Biochemist: A lone tyrosine stands among the leucines and isoleucines of this mostly helical site. It belongs to a cassava (Manihot esculenta) protein with a bifunctional inhibitor/plant lipid transfer protein/seed storage helical domain.

The target sequence is: MKMMSLWGLGLALLVVTANQVHASVCPEVISALSPCHDFLVGSDQSPTSSCCVSAQNLNSGATDQPKRTHLCECFQQLIYILGIKVDKAKQLPTLCSIHNAVPVDPNVDCTK

The starting minibinder, 79 residues long, is: SEEAREKAIGLKKLGKHLVRKAKRLVKRKPNRRAERLVRRLERAIDRVENRGETNEEAVETLTALISQLVAVVAEIEAQ

Backbone model:
């Protein structure tokens, strides 16, 4: 959301502020999901309470559409790069009772 | 704090996973920046594992290195 267009040089393409388009990574998301590693990447069949608290806090911070779009795009990149199990990622909001969760789907249009 | 400790442990685990993926990738597509980030991340992981450094500084360091390496891996795979 922050910057879709070229930022001056096509290189914005690869490097910009916090917003290097498809190469941007969301450190706040990585940090917030770290207690969820054993569920999302590992073999645990359910998230721990620490994982759920962190996920709830992350989701509640996404209070408007631009923030929700940003978080959605972060999830898509992290699922791909970190090998997060898609089925578990989709279940996390339900398992943690997170309402109005940001979509967690590698194929969704995050602007909607 | 207990929250920092849990985050550091989780980030260590995520970091180890990313290091394994990045090492396989750089064997196929060598990249000096990725190799440097892998070494830095391995050192930060070692501090958590072998020195028990599970404080906020560890969380910040691991988060930054993982974020940077994910970005470089994404760039390499897009090529």
């Amino acid at each position: 959301m922050k910057m879709m267009s070229l930022w001056g040089l096509g290189l914005a393409l690869l490097v910009v502020t916090a917003n290097q388009v498809h190469a941007s990574v969301c450190p706040e998301v990585i940090s917030a999901l770290s207690p969820c590693h054993d569920f999302l990447v590992g073999s645990d069949q359910s998230p721990t309470s620490s994982c759920c608290v962190s996920a709830q806090n992350l989701n509640s911070g996404a209070t408007d559409q631009p923030k929700r779009t940003h978080l959605c795009e972060c999830f898509q990149q992290l699922i791909y790069i970190l090998g997060i199990k898609v089925d578990k990622a989709k279940q996390l909001p339900t398992l943690c009772s997170i309402h109005n969760a940001v979509p967690v789907d590698p194929n969704v249009d995050c602007t909607k | 704090s207990e929250e920092a400790r849990e985050k550091a442990i989780g980030l260590k685990k995520l970091g180890k996973h990313l290091v394994r993926k990045a090492k396989r990738l750089v064997k196929r597509k060598p990249n000096r920046r990725a190799e440097r980030l892998v070494r830095r991340l391995e050192r930060a992981i070692d501090r958590v594992e072998n020195r028990g450094e599970t404080n906020e500084e560890a969380v910040e360091t691991l988060t930054a290195l993982i974020s940077q390496l994910v970005a470089v891996v994404a760039e390499i795979e897009a090529q």

Structural biologist: That tyrosine is the target's Y80, and the binder meets the site with helices 1 and 3. All structures here are computed, and each mutation's effect is inferred from a model's assessment of the interface, not measured.

Biochemist: What does K13→M + E75→R do to the starting binder?

Structural biologist: It makes binding less likely, by the model. On helix 1, methionine keeps the lysine's contact with target H37 but cannot form its salt bridge to target D38. Position 75, on helix 3, hardly reaches the target either way, so I suspect the lost charge pair.

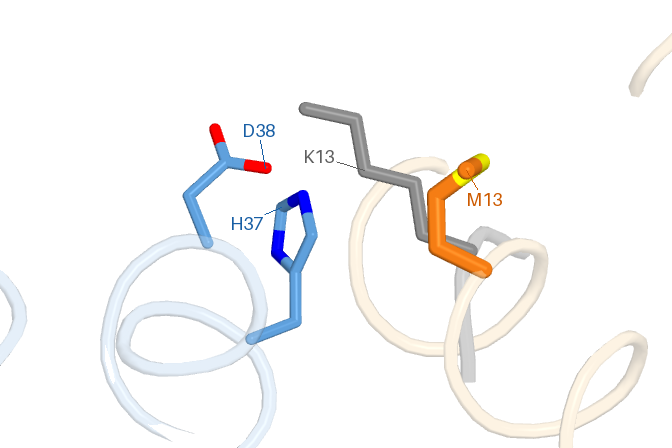
K13→M beside target H37 and D38, with the old side chain gray, the new one orange and target residues blue. In every panel, a dashed line is a polar contact in that particular model; a bond that most other predictions lack is treated as absent in the text.

Biochemist: And G10→S + E77→Y?

Structural biologist: The computed effect is neutral. Serine rests on target S34, which glycine only grazes. On helix 3, tyrosine lies against target Y80 and I81 but gives up the glutamate's hydrogen bond to Y80. Gains and losses may cancel.

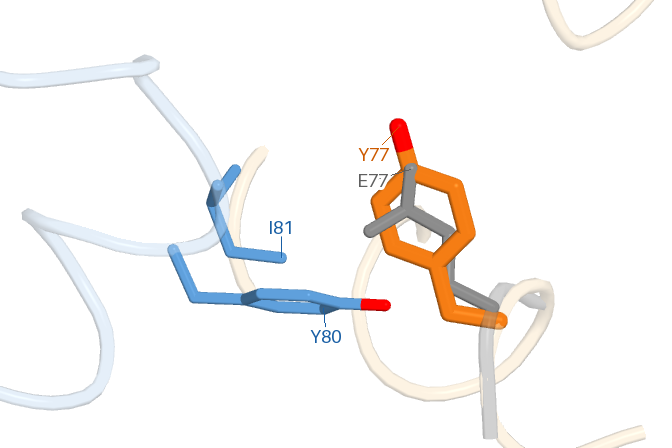
E77→Y near target Y80 and I81, with the old binder overlaid on the new pose.

Biochemist: How about L14→W + I45→L?

Structural biologist: This mutant is more likely to bind, by the model, and becomes the current lead. Leucine 14, on helix 1, touches target S34 and H37. Tryptophan adds target L33, L40, V41, L82 and I84, and hydrogen-bonds to the L82 backbone. A broad ring with an NH suits that largely nonpolar patch. Position 45, on helix 2, makes no lasting target contact, so tryptophan is the likelier cause, though it is not isolated.

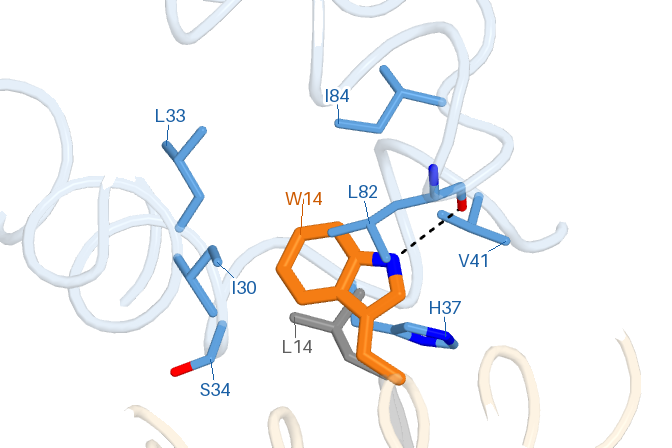
L14→W among target L33, S34, H37, V41, L82 and I84.

Biochemist: What happens with I66→A?

Structural biologist: It is computed to be strongly unfavorable. Isoleucine on helix 3 leans against target I30, which alanine scarcely reaches. This spot seems to need a longer side chain.

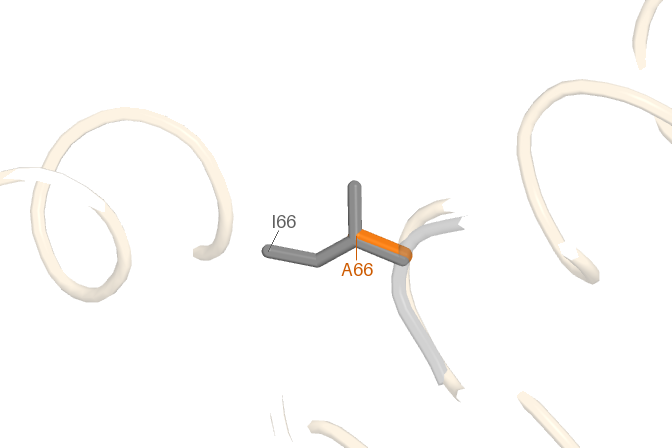
I66→A, with the old binder overlaid on the new pose and no target residue near enough to draw.

Biochemist: And V70→Y, one turn along?

Structural biologist: Binding becomes far less likely, by the model. Valine nestles among target Q77, L78, I81 and L82. Tyrosine gains target I30 and a hydrogen bond to Q77, but loses L82. Its ring is probably too bulky here, whatever contacts it adds.

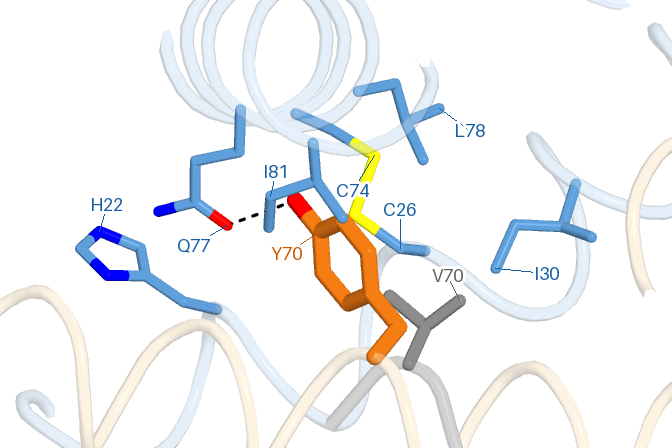
V70→Y among target I30, Q77, L78 and I81.

Biochemist: What about S67→M + V70→W?

Structural biologist: That pair is computed to be highly unfavorable. Serine sits against target P27 and valine in its nonpolar cluster, but with both enlarged, the model cannot place the binder confidently. Crowding is plausible, though I cannot assign it to either position.

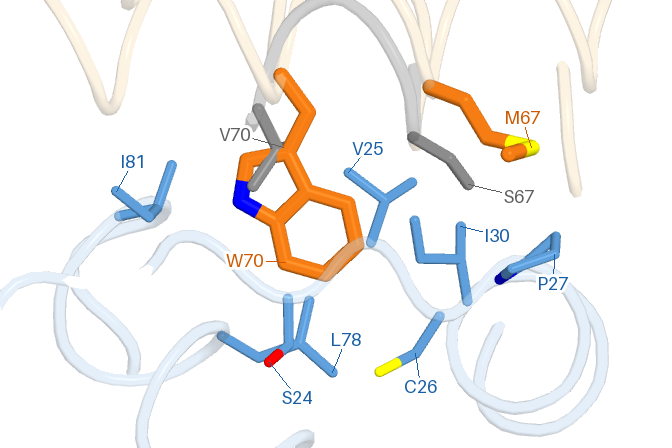
S67→M + V70→W near target P27, I30, L78 and I81.

Biochemist: Back on helix 1, what does H17→R do?

Structural biologist: It is computed to be favorable, so arginine joins the current lead. Histidine touches target L82, whereas arginine lies along target V41 and hydrogen-bonds to the L82 backbone. Histidine makes both those contacts in the starting design, so arginine's length may help recover them beside the bulky tryptophan.

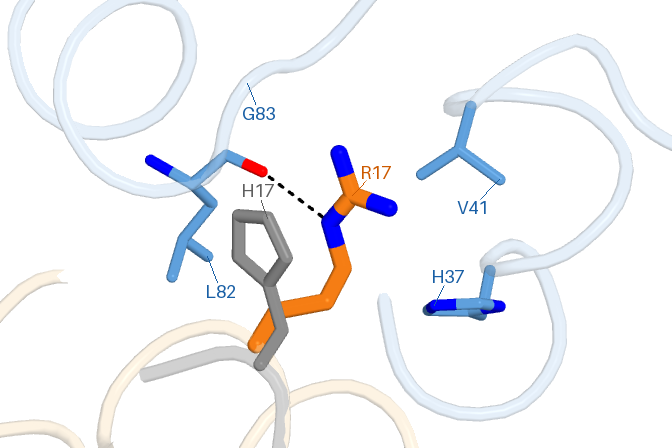
H17→R beside target H37, V41, L82 and G83.

Biochemist: And E6→Q + K13→W?

Structural biologist: By the model, this mutant is less likely to bind. Glutamine loses the hydrogen bond from helix 1 to target S50. Tryptophan keeps contact with target H37, but the salt bridge to D38 goes again. Either loss could matter.

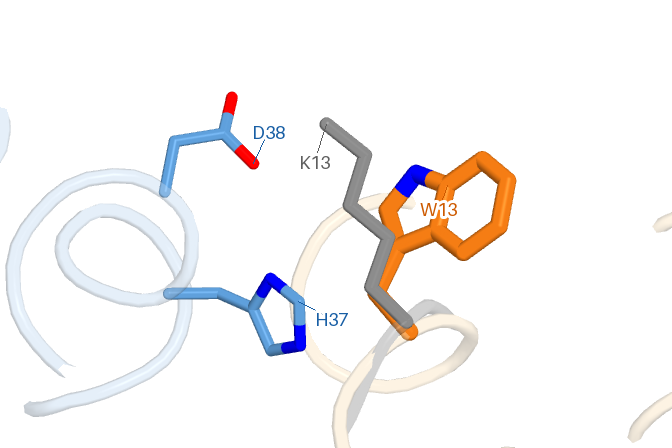
K13→W beside target H37 and D38.

Biochemist: How does G10→D + T63→V fare?

Structural biologist: It is more likely to bind, by the model, and both mutations enter the current lead. Aspartate reaches target S34 and P35, where glycine offers almost nothing. On helix 3, valine keeps the threonine's contact with target P27 and adds S31; a methyl replacing a hydroxyl may suit the proline ring. Binder W14 also gains a hydrogen bond to the target's S34 backbone, while those to target S50 and Y80 disappear. I cannot divide the credit.

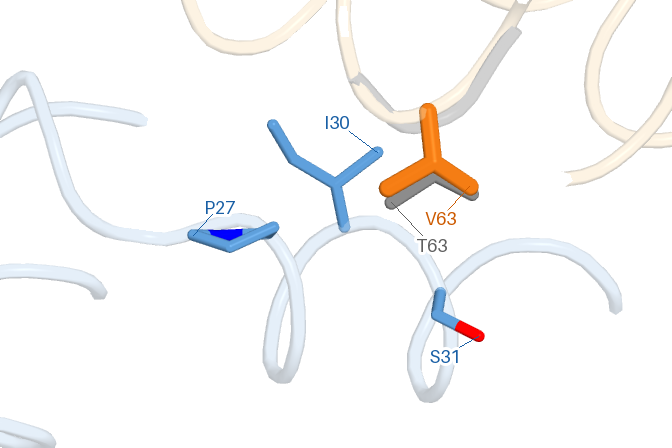
T63→V near target P27, I30 and S31.

Biochemist: What about L18→A on helix 1?

Structural biologist: The model finds binding about as likely as before. Alanine largely withdraws from target L82, but binder V70 picks up that contact, perhaps compensating.

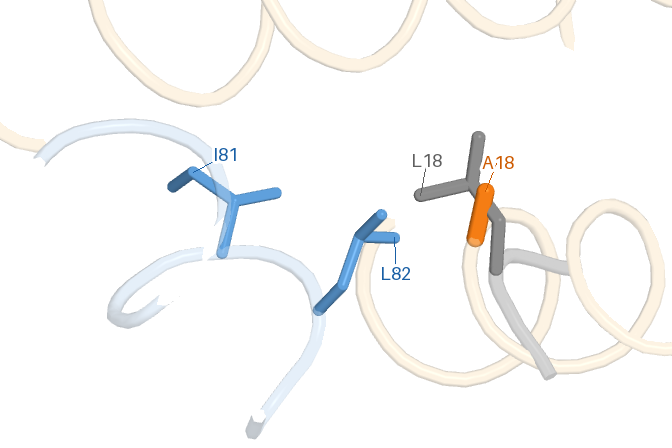
L18→A near target I81 and L82.

Biochemist: And W14→L + R17→H?

Structural biologist: Restoring those starting residues is computed to be very unfavorable. Leucine holds only target H37 and L82, losing the tryptophan's broad coverage and its hydrogen bonds to the target's L33 and S34 backbone. Histidine still bonds to the target backbone at L82, but lacks the arginine's bond to G83. Both reversals may contribute.

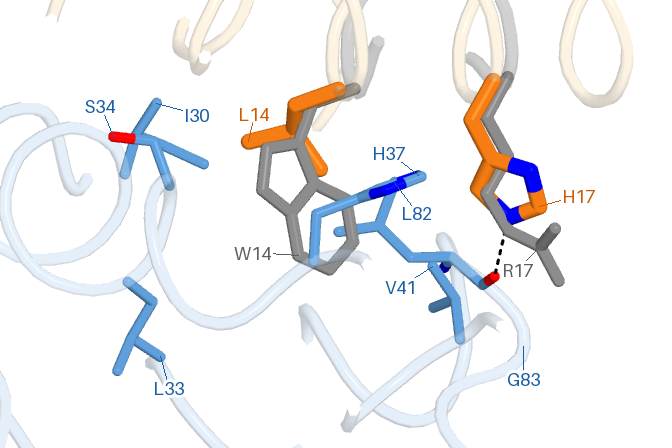
W14→L + R17→H near target L33, S34, H37, V41, L82 and G83.

Biochemist: What does D10→Y + E77→A give?

Structural biologist: A mutant less likely to bind, by the model. Tyrosine still touches target S34 and P35, and alanine still touches target Y80. Binder W14 loses its hydrogen bond to the target's L33 backbone, so the new ring may disturb it, but the shortened position 77 could also matter.

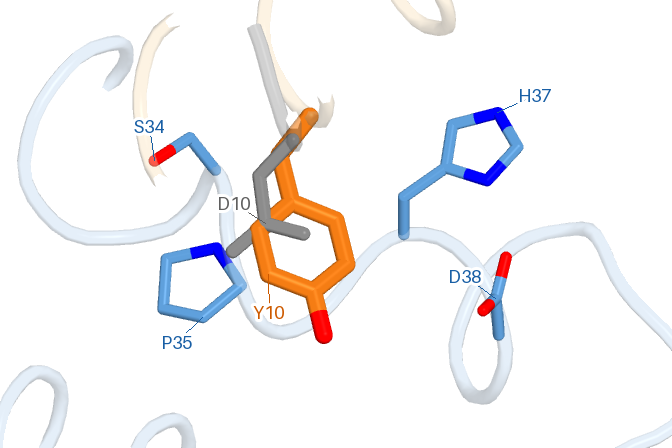
D10→Y beside target S34, P35, H37 and D38.

Biochemist: And L18→V + E77→I?

Structural biologist: They are computed to be neutral together. Valine maintains the contact with target L82, and isoleucine the one with target Y80. Position 77 apparently needs no negative charge.

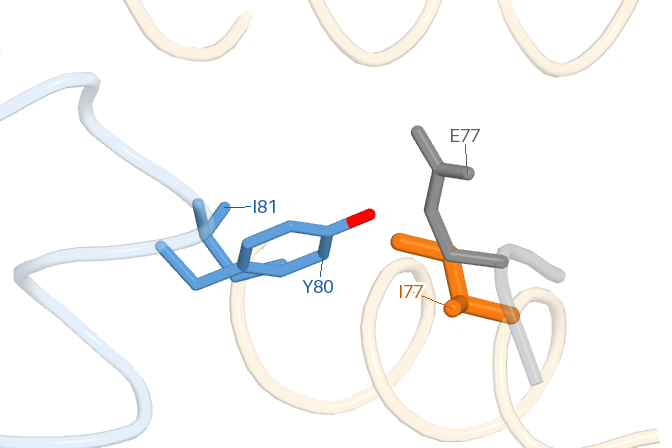
E77→I beside target Y80 and I81.

Biochemist: How about S67→K?

Structural biologist: The model rates binding far less likely. Lysine still touches target P27, but binder V63 loses that proline, D10 loses target P35, and W14 loses its bond to the target's S34 backbone. A long side chain here may shift the whole binder.

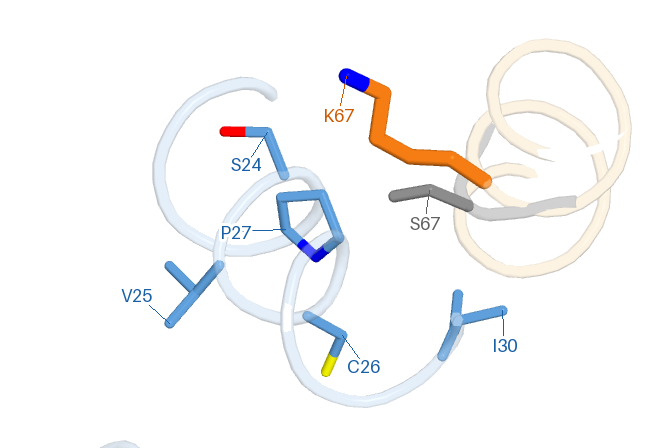
S67→K near target V25, C26, P27 and I30.

Biochemist: What happens with K7→R + I66→E?

Structural biologist: The predicted likelihood of binding hardly changes. On helix 1, arginine keeps a hydrogen bond to target S31, though not the lysine's bond to its backbone. Glutamate still lies against target I30, presumably through its methylene groups. Given the alanine result, reach may matter more than a wholly nonpolar side chain.

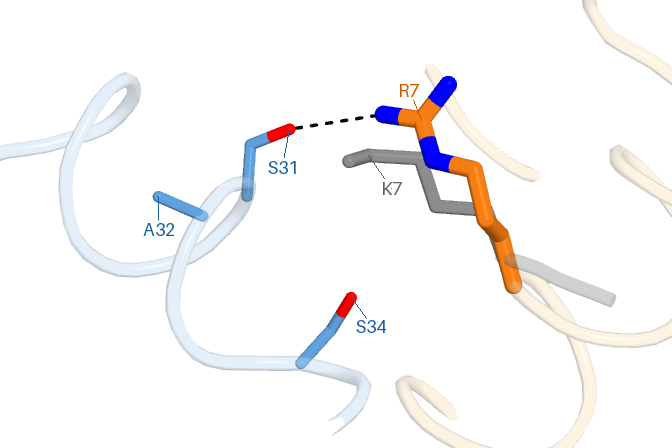
K7→R near target S31, A32 and S34.

Biochemist: And K7→E + K13→T?

Structural biologist: That combination is computed to be strongly unfavorable. Glutamate retains a hydrogen bond to target S31 and threonine touches target H37, but the D38 salt bridge is gone, as are both of binder W14's bonds to the target backbone. Losing two positive charges and adding a negative one may be costly near D38.

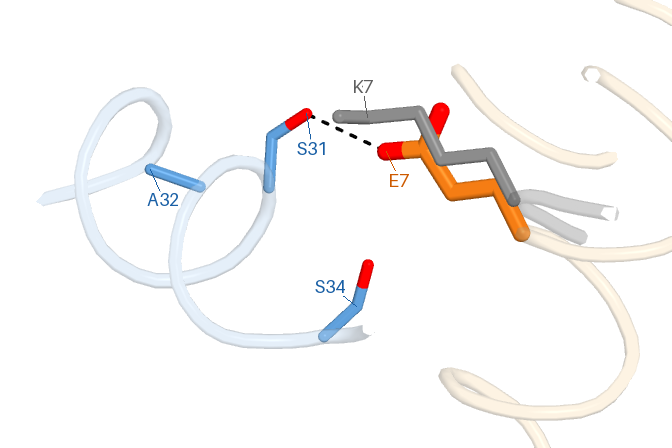
K7→E near target S31, A32 and S34.

Biochemist: What about K21→N + E75→L?

Structural biologist: Binding is neither more nor less likely, by the model. On helix 1, asparagine trades the lysine's contact with target L82 for a hydrogen bond to the I81 backbone. Leucine settles against target A23, where glutamate merely brushes H22. These edge contacts seem exchangeable.

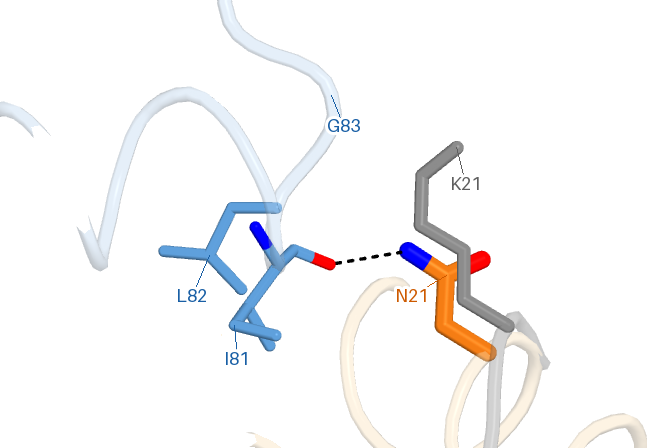
K21→N beside target I81, L82 and G83.

Biochemist: And K7→S alone?

Structural biologist: It is computed to make little difference. Serine loses the lysine's hydrogen bonds to target S31 and keeps no lasting contact, so those bonds appear dispensable.

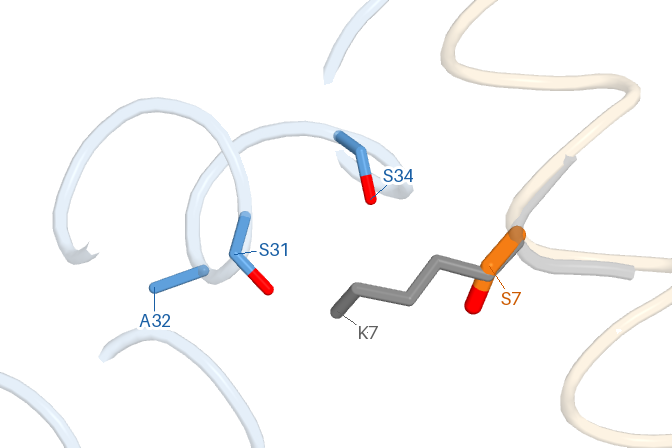
K7→S near target S31, A32 and S34.

Biochemist: How does L11→V + K21→Q fare?

Structural biologist: By the model, it is much less likely to bind. Valine on helix 1 barely reaches target S34, which leucine rests on, while glutamine keeps the lysine's contact with target L82. I suspect position 11, partly because valine favors helices less, but the contacts hardly explain so large a drop.

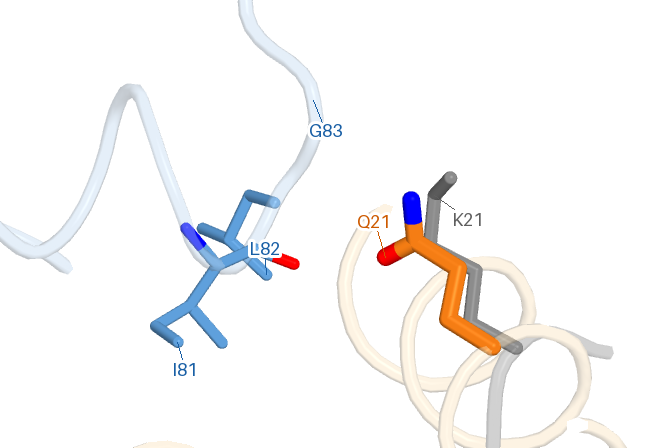
K21→Q beside target I81, L82 and G83.

Biochemist: Which design comes out best overall?

Structural biologist: The one carrying G10→D + L14→W + H17→R + I45→L + T63→V. By the model, it is far more likely to bind than the starting design, and its predicted interface is confident.

Its sequence is: SEEAREKAIDLKKWGKRLVRKAKRLVKRKPNRRAERLVRRLERALDRVENRGETNEEAVETLVALISQLVAVVAEIEAQ

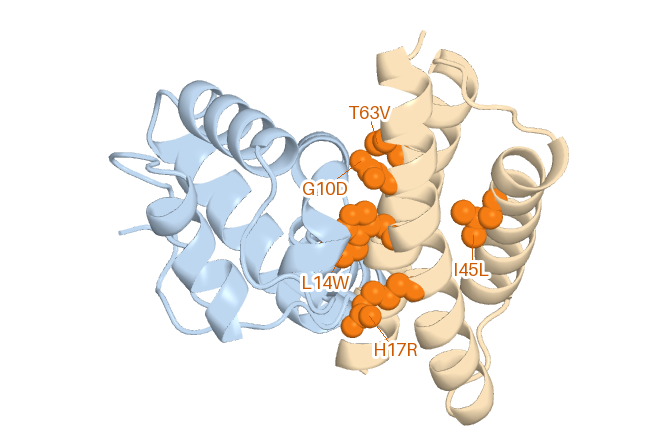
The final complex, with the target pale blue, the binder pale orange and side chains that differ from the start as orange spheres.

Biochemist: So what does this target want from a binder?

Structural biologist: On binder helix 1, the predictions favor tryptophan at 14, spanning the patch from target L33 to I84, and arginine at 17, reaching the target backbone at L82 and G83. Lysine at 13 pairs with target D38, and every mutant replacing it is computed to be unfavorable, though each carries a second mutation. Leucine at 11 is worth keeping on similarly shared evidence.

On helix 3, they favor a small residue at 67 against target P27, compact valine at 70 beside target L78 and I81, and enough length at 66 to reach target I30. Aspartate at 10 and valine at 63 are favored as a pair. Binder positions 7, 18, 21, 75 and 77 each tolerate some substitutions. The predictions argue against long side chains at 67, aromatic rings at 70, alanine at 66 and losing the positive charge at 13.